The target is a TraR/DksA family transcriptional regulator.

Target sequence: MKPEELQKFRELLLKEKRRIWKSLMRIKKVEQKIGDSWQEPKDLEDWAQVSFDEFFKLQVANHELQIVREIDEALKRIEQGKYGLCERCGNLIERERLKLLPWTRLCSKCARLIGG

Starting minibinder: DRRRRRRRRRFIRRAIYRAYRMLQRILSTVDYDDPDDDPRILSMISFAISPLLRMHKIFRRLLQ

The two are predicted to dock like this:
Amino acid sequence: MKPEELQKFRELLLKEKRRIWKSLMRIKKVEQKIGDSWQEPKDLEDWAQVSFDEFFKLQVANHELQIVREIDEALKRIEQGKYGLCERCGNLIERERLKLLPWTRLCSKCARLIGG
Amino acid sequence: DRRRRRRRRRFIRRAIYRAYRMLQRILSTVDYDDPDDDPRILSMISFAISPLLRMHKIFRRLLQ
């Protein structure tokens, strides 16, 4: 991959990281209120709804954390000269796939084989 | 059995409260605009979220 293309994907990765980071930080606003609400008495139905809603939000945050980690790993692969190579088959990852999922490790064929 | 379940619900609820307090402390040190300052911050947030996910599962089972 040419240095100019690598720089474009590096910039895309950094842009995506900041976007996802801002989304993840929504948890900061929610958690300030939610923590205090756990001291308030509630009936069992209210507790079930609260716990379901919060569990869902925490799962989203956990997923977003994983994507941020994958972006960091992709930035590391750019530095190592390995970016854009499928880790399963060694072929080049499709440019259109990299444009949509710049942190991907697998070409479309290998991703379908794993179910990813 | 109902008394035991009620006591366990109370215990887990208090643990969830304390875990949210820990997460809040971690997040208070985090800059909304700069994810790159300290790679350990992602690990700290994940470490705080992991027990919350588990405790919510336990708490919901005790509500049934």
């Amino acid at each position: 991959m040419k240095p100019e293309e690598l720089q474009k994907f590096r910039e895309l990765l950094l842009k995506e990281k900041r976007r996802i980071w801002k989304s993840l930080m929504r948890i900061k606003k929610v958690e300030q209120k939610i923590g205090d609400s756990w001291q308030e008495p509630k009936d069992l139905e209210d507790w079930a709804q609260v716990s379901f809603d919060e569990f869902f939000k925490l799962q989203v945050a956990n997923h977003e954390l994983q994507i941020v980690r994958e972006i960091d790993e992709a930035l590391k692969r750019i530095e190592q000269g390995k970016y854009g190579l499928c880790e399963r088959c060694g072929n080049l990852i499709e440019r259109e796939r990299l444009k949509l999922l710049p942190w991907t490790r697998l070409c479309s064929k290998c991703a379908r084989l794993i179910g990813g | 059995d109902r008394r035991r379940r009620r006591r366990r619900r109370r215990f887990i609820r208090r643990a969830i409260y304390r875990a949210y307090r820990m997460l809040q402390r971690i997040l208070s040190t985090v800059d909304y605009d700069d994810p790159d300052d300290d790679p350990r911050i992602l690990s700290m947030i994940s470490f705080a979220i992991s027990p919350l996910l588990r405790m919510h599962k336990i708490f919901r089972r005790l509500l049934q």

All structures and binding outcomes here are predictions from modeled complexes, not measurements.

## Design 1: Q24L, V30L, S50Q

The starting binder serves as the reference, the best design so far. Its Q24 touches target E31 and Q32 and hydrogen-bonds to the E31 backbone. Its V30 meets target W21, M25 and K28, while S50 has no steady partner.

Predicted recognition of the target is far poorer than in the reference, and no reliable binding arrangement emerges. Leucine cannot make the side-chain hydrogen bond of Q24, which may contribute.

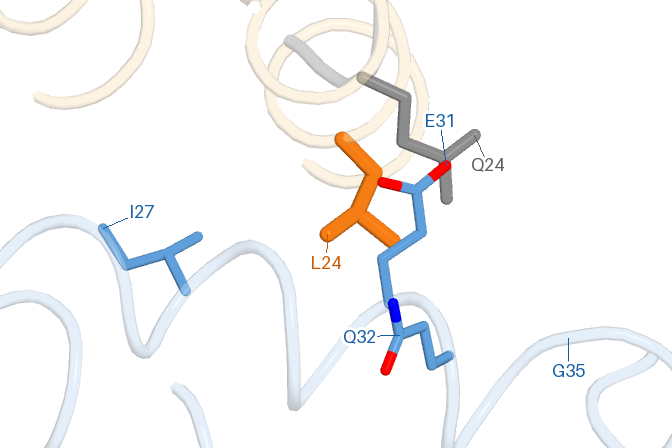
Q24L near target I27, E31, Q32 and G35, with the old side chain gray, the new one orange and target residues blue. Dashes in these pictures mark polar contacts in a single prediction; the discussion ignores those that don't recur across predictions.

## Design 2: D31E, L42K, L53G

Binder D31 makes a backbone hydrogen bond to target W21. L42 rests against target W21 and V68, and L53 against target F55, L58, Q59 and N62.

It would seem that these substitutions leave predicted affinity much lower. The model cannot place the binder with confidence. Plausibly, lysine brings charge into a nonpolar patch, while glycine removes packing and loosens the second helix.

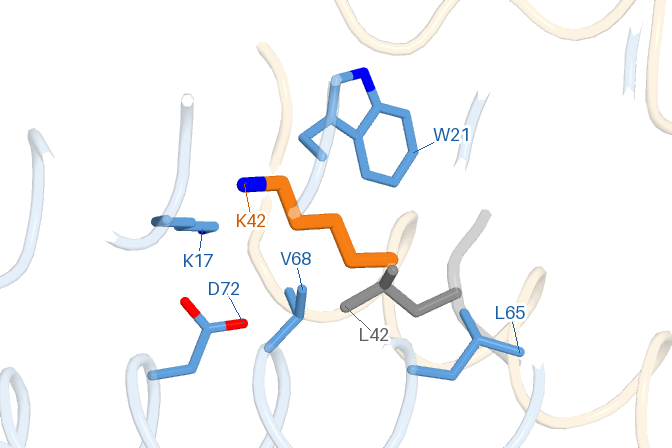
L42K, laid onto the reference pose, near target K17, W21, L65, V68 and D72.

## Design 3: Y17R, S46L

Binder Y17 lies against target G35, W38 and Q39, hydrogen-bonding to Q39. S46 hydrogen-bonds to target R69.

With both substitutions, the binder is predicted to bind less readily. R17 touches target W38 and bonds to its backbone, and L46 meets target L65 and Q66. Binder Y32, D33 and I41 gain contacts, but the hydrogen bonds to target Q39, R69 and E54 (the last from binder Y20) disappear and may outweigh them.

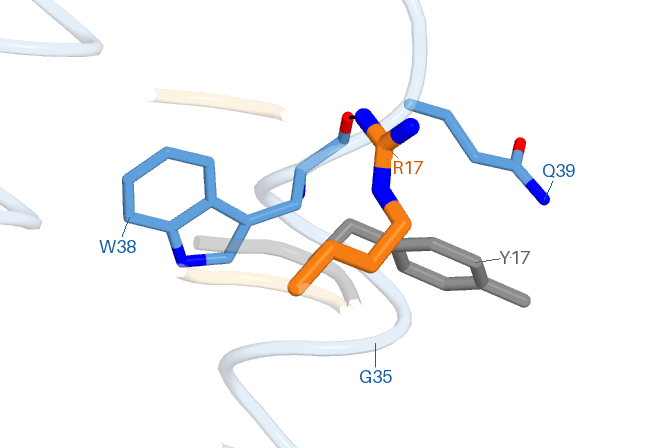
Y17R beside target G35, W38 and Q39.

## Design 4: D34G, I49V

Binder D34, in the loop, only grazes target W21. I49, on the second helix, contacts target L58 and N62.

In this variant, computed recognition falls far below that of the reference. No dependable complex is found. The shorter valine may leave a gap, or glycine may make the loop too flexible.

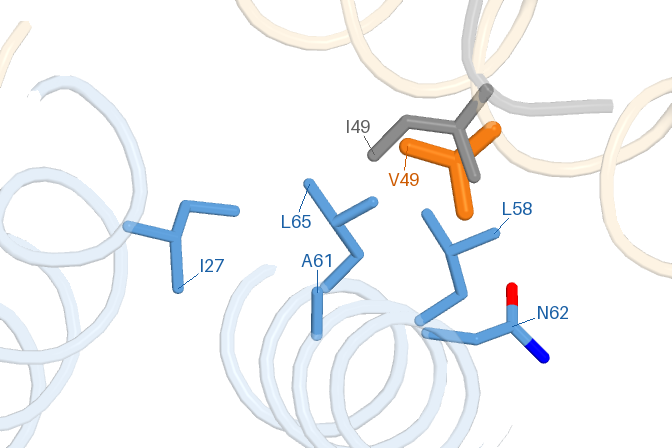
I49V among target I27, L58, A61, N62 and L65.

## Design 5: S43I, R60V

Binder S43 brushes target R69, and R60 lies along target S51 and F55.

The pair appears to leave modeled affinity much lower. I43 finds no lasting partner, V60 reaches only target F52, and binder Y17, L23 and Y32 each lose a contact. Valine is probably too short to cover the surface that arginine spans.

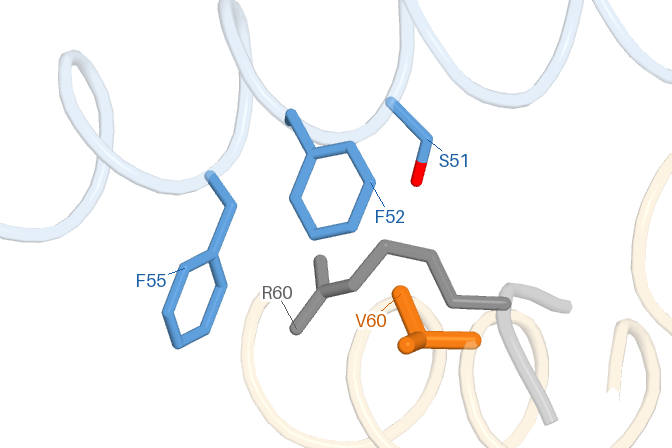
R60V beside target S51, F52 and F55.

## Design 6: R9M, Q24R

Binder R9 contacts target L44. Q24 touches target Q32 and bonds to the backbone of target E31.

So altered, the binder is expected to bind less readily. M9 makes no consistent contact, and R24 merely skims target V30 and Q32. Despite small gains elsewhere, binder R13, I16 and Y17 all leave target W38, suggesting a less well seated first helix.

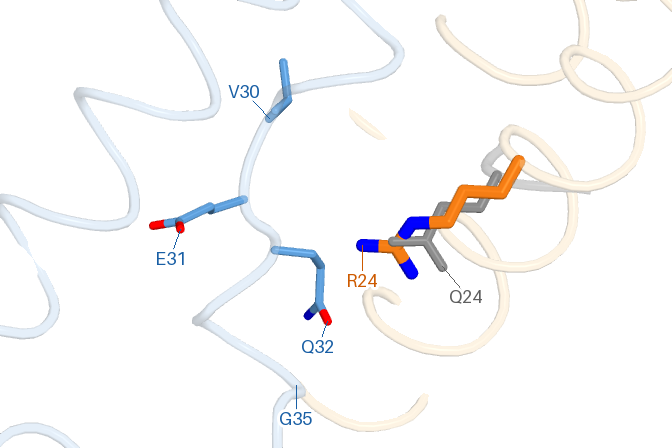
Q24R near target V30, E31, Q32 and G35.

## Design 7: R13W, S28Q, P35I

Binder R13 rests on target W38 and W47, and S28 lightly touches target K28. The loop's P35 meets target K17, R18 and W21.

Here, predicted recognition is much poorer than in the reference. W13 adds target P41 and V50 to its partners, but Q28 has none and I35 keeps only target R18. Binder D31 loses its bond to target W21, perhaps because proline was holding the loop in shape.

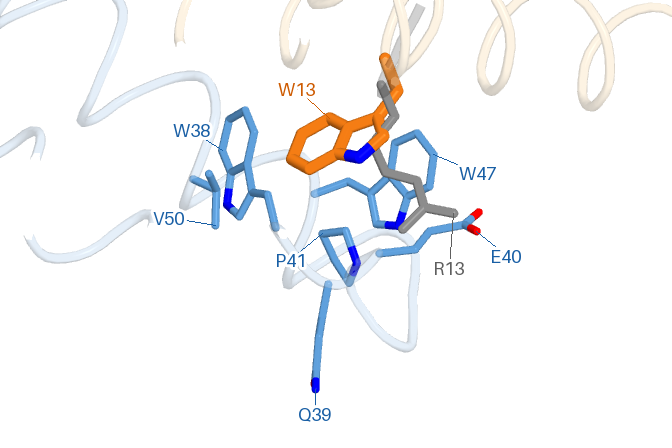
R13W among target W38, Q39, E40, P41, W47 and V50.

## Design 8: R13W, I16Y

Binder R13 and I16 both touch target W38, and R13 also reaches target W47.

These substitutions seem to leave computed affinity far lower. W13 spreads over target W38 through P41 and W47, while Y16 only brushes target E54 and L58. As in the previous design, binder Y17 loses target G35 and Q39, so the bulky tryptophan may gain contacts at a neighbor's expense.

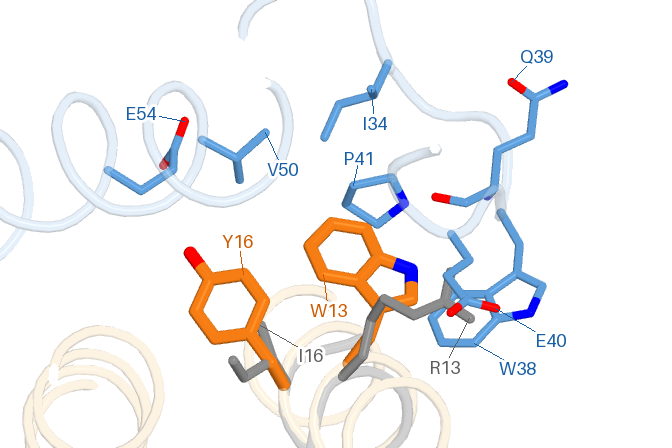
R13W and I16Y near target I34, W38, Q39, E40, P41, V50 and E54.

## Design 9: Y20R, L53Q

Binder Y20 sits among target E31, I34, G35, W38, E54 and L58, hydrogen-bonding to E54. L53 covers target F55, L58, Q59 and N62.

Carrying both, the binder is predicted to bind far less readily, and its placement is uncertain. Polar glutamine may suit target F55 and L58 poorly, though two well-connected positions change at once.

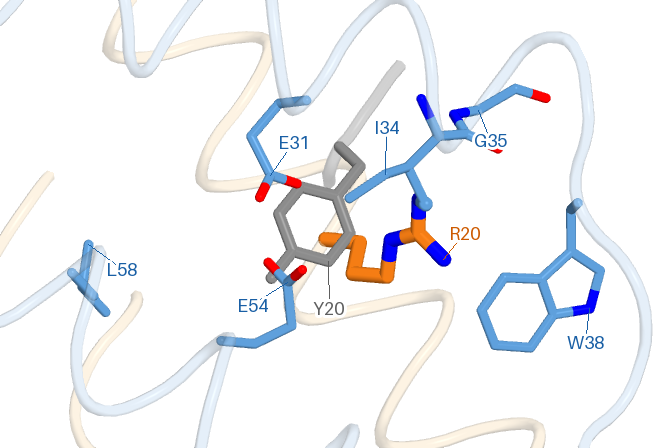
Y20R among target E31, I34, G35, W38, E54 and L58.

## Design 10: R13Q, S46K

Binder R13 contacts target W38 and W47, and S46 hydrogen-bonds to target R69.

In this variant, modeled recognition roughly equals that of the reference, which stays in place. Q13 keeps both tryptophan contacts, suggesting that this packing needs no positive charge. K46 sits near the like-charged target R69, yet the pair shows no clear net cost.

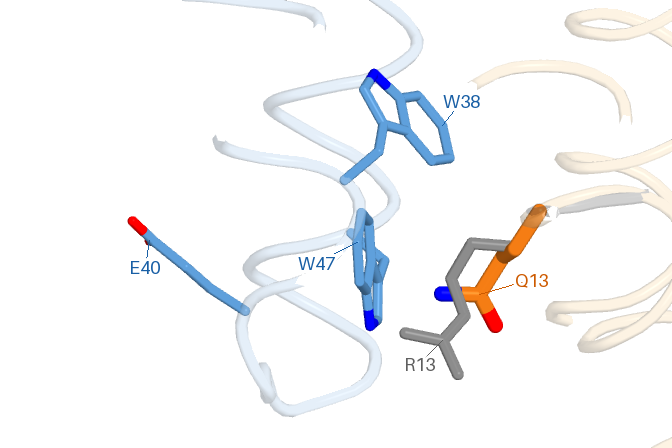
R13Q beside target W38, E40 and W47.

## Design 11: I41L, S46Q, I49V

Binder I41 has no steady partner, S46 bonds to target R69, and I49 touches target L58 and N62.

It would seem that the trio leaves predicted affinity much lower, with no trustworthy complex. Both designs containing I49V behave this way, hinting that isoleucine's extra carbon matters, although neither isolates it.

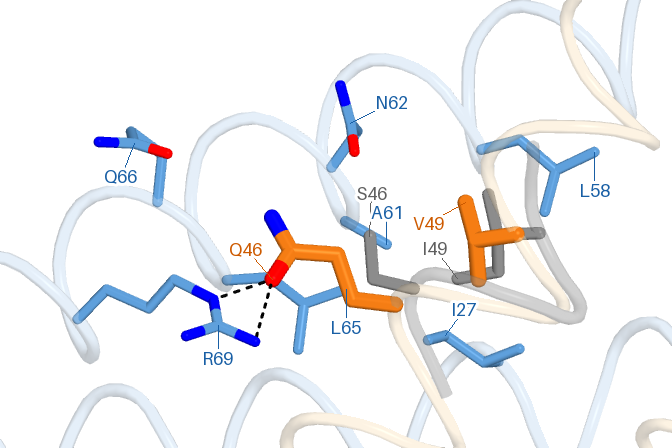
I49V and S46Q near target I27, L58, A61, N62, L65, Q66 and R69.

## Design 12: Q24D, D33Y, L42K

Binder Q24 bonds to the backbone of target E31, D33 grazes target W21 and K22, and L42 contacts target W21 and V68.

With these substitutions, the binder is expected to bind far less readily. The model settles on no clear arrangement. Aspartate could repel target E31, and lysine again replaces a leucine in nonpolar surroundings.

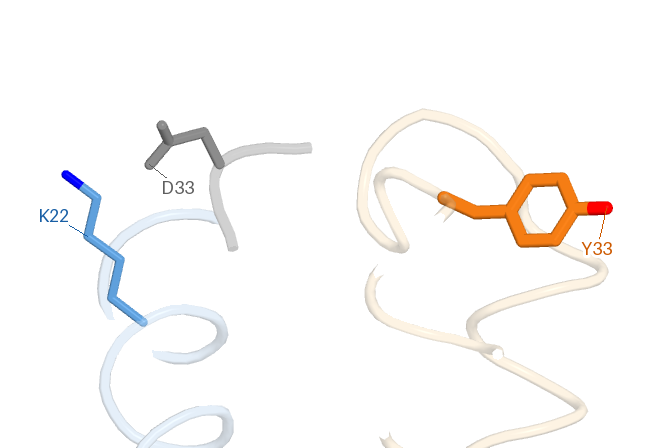
D33Y, laid onto the reference pose, near target K22.

## Design 13: Y20R, S46L, R60F

Binder Y20 hydrogen-bonds to target E54 and touches neighbors including target E31 and I34. S46 bonds to target R69, and R60 lies along target S51 and F55.

Predicted recognition improves over the reference, and this design becomes the new reference. R20 forms salt bridges with target E31 and E54, L46 meets target N62 and L65, and F60 covers target S51, F52 and F55. As in design 3, binder Y32 gains target L24, D33 pairs with target K22, and I41 reaches target W21, although the first helix sheds some packing.

Opposite charges at position 20 and nonpolar packing at 46 and 60 are plausible reasons, but none is isolated. Y20R and S46L each appeared in a poorer design, so their companions there, L53Q and Y17R, now look more suspect.

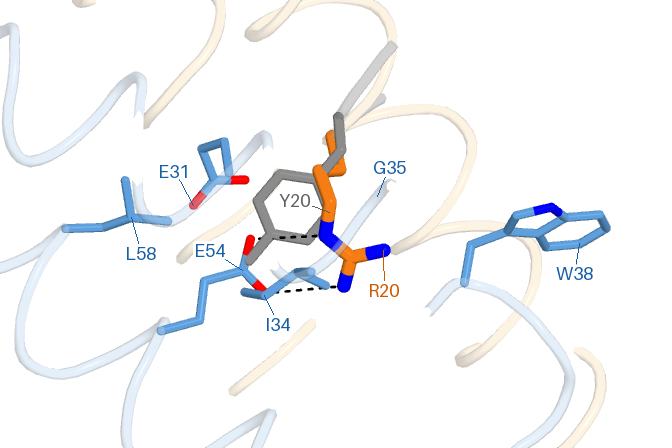
Y20R among target E31, I34, G35, W38, E54 and L58.

## Design 14: R13I, I16E, V30L

In the new reference, binder R13 forms a salt bridge with target E40 and touches target W47. I16 skims target W47 and E54, and V30 contacts target W21.

The three appear to leave computed affinity lower. L30 keeps its contact, but I13 has no lasting partner and E16 lies near target E54. Losing an attraction while adding a repulsion is the likely cost.

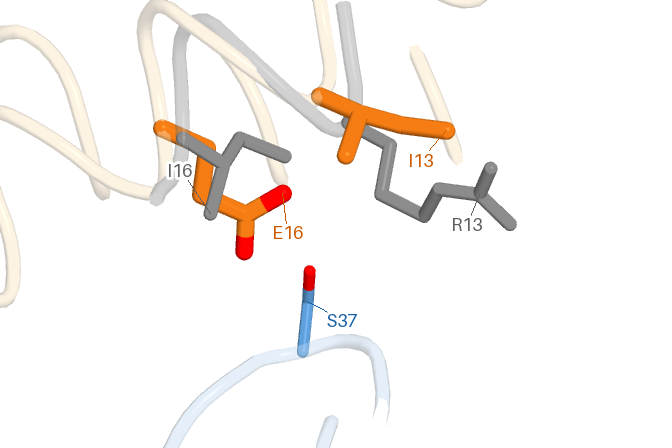
R13I and I16E, with the old binder laid onto the new pose, near target S37.

## Design 15: R9L, D37A

Binder R9 rests against target L44 and W47. D37, in the loop, makes no consistent target contact.

So changed, the binder is predicted to bind more readily, and it becomes the reference. L9 only brushes target L44, and A37 still has no partner. Elsewhere, binder R13 and I16 regain target W38 and L63 gains target A48, while F59 loses target L44 and A48. The new side chains' own contacts do not explain the gain, which may reflect a subtle reseating of the helices.

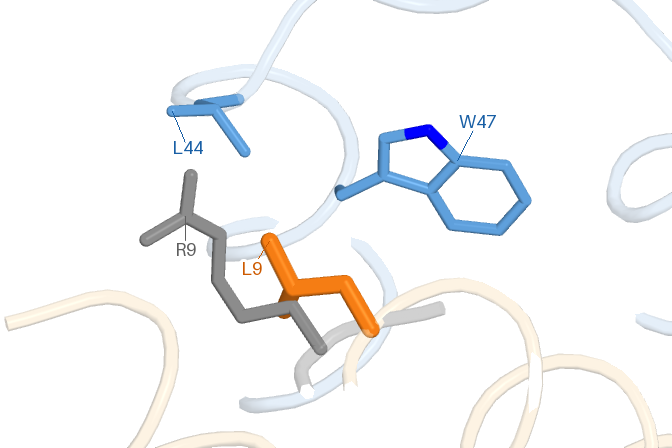
R9L beside target L44 and W47.

## Design 16: R20E, Y32V, L42Q

Binder R20 bridges target E31 and E54. Y32 contacts target L24, M25 and K28, and L42 contacts target W21, L65, V68 and R69.

In this variant, modeled recognition is far poorer than in the reference. The binder shifts, and none of the new residues holds a steady contact. Glutamate would be repelled by the acidic pair, while valine and glutamine probably give up nonpolar packing.

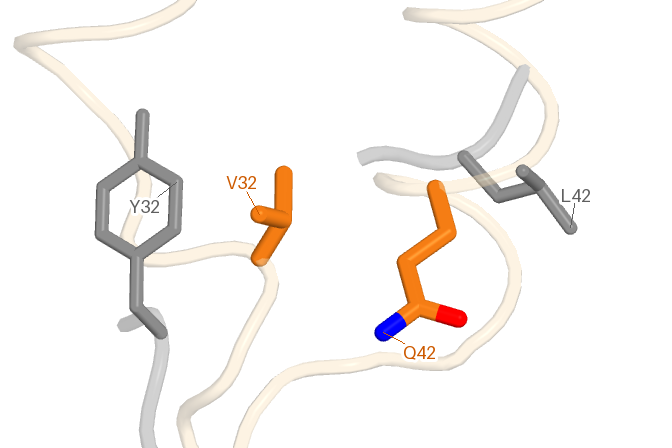
L42Q and Y32V, with the old binder laid onto the new pose and no target residue close enough to draw.

## Design 17: Y17M, D34W, K57F

Binder Y17 touches target W38 and hydrogen-bonds to target Q39. D34 grazes target W21, and K57 lies against target F55.

These substitutions seem to leave predicted affinity much lower, and no convincing complex forms. Methionine lacks tyrosine's hydroxyl, and tryptophan may crowd the loop, but the cause remains unresolved.

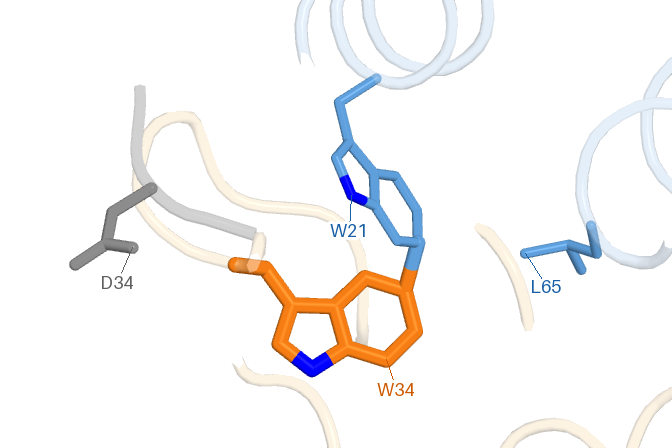
D34W near target W21 and L65.

## What the target favors

The best design is design 15, which carries R9L, Y20R, D37A, S46L and R60F. Its interface is modeled with confidence, and it is predicted to bind far better than the start.

Final sequence: DRRRRRRRLRFIRRAIYRARRMLQRILSTVDYDDPDADPRILSMILFAISPLLRMHKIFFRLLQ

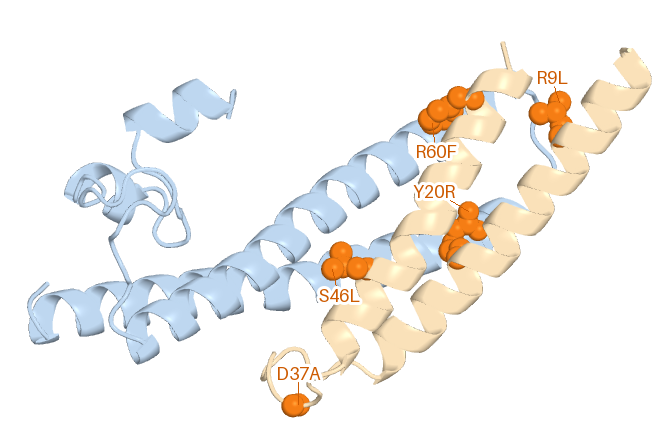
The final complex, with the target pale blue, the binder pale orange and side chains that differ from the start as orange spheres.

On the binder's first helix, the predictions favor arginine at 20 between target E31 and E54, with Y17 and Q24 hydrogen-bonding to target Q39 and the E31 backbone. In the loop, they favor keeping V30, D31, Y32 and P35 around target W21 and M25, with D33 facing target K22.

On the second helix, they favor sizable nonpolar side chains: L42 and L46 against target L65, I49 and L53 against target L58, and F60 against target F52 and F55. Binder H56 adds hydrogen bonds to target S51 and E54.

Since every design combines substitutions, the cautions are inferences. The predictions disfavor acidic residues at binder positions 16, 20 and 24, tryptophan at 13, replacing D34, polar residues at 42 or 53, and smaller side chains at 49, 53 or 60.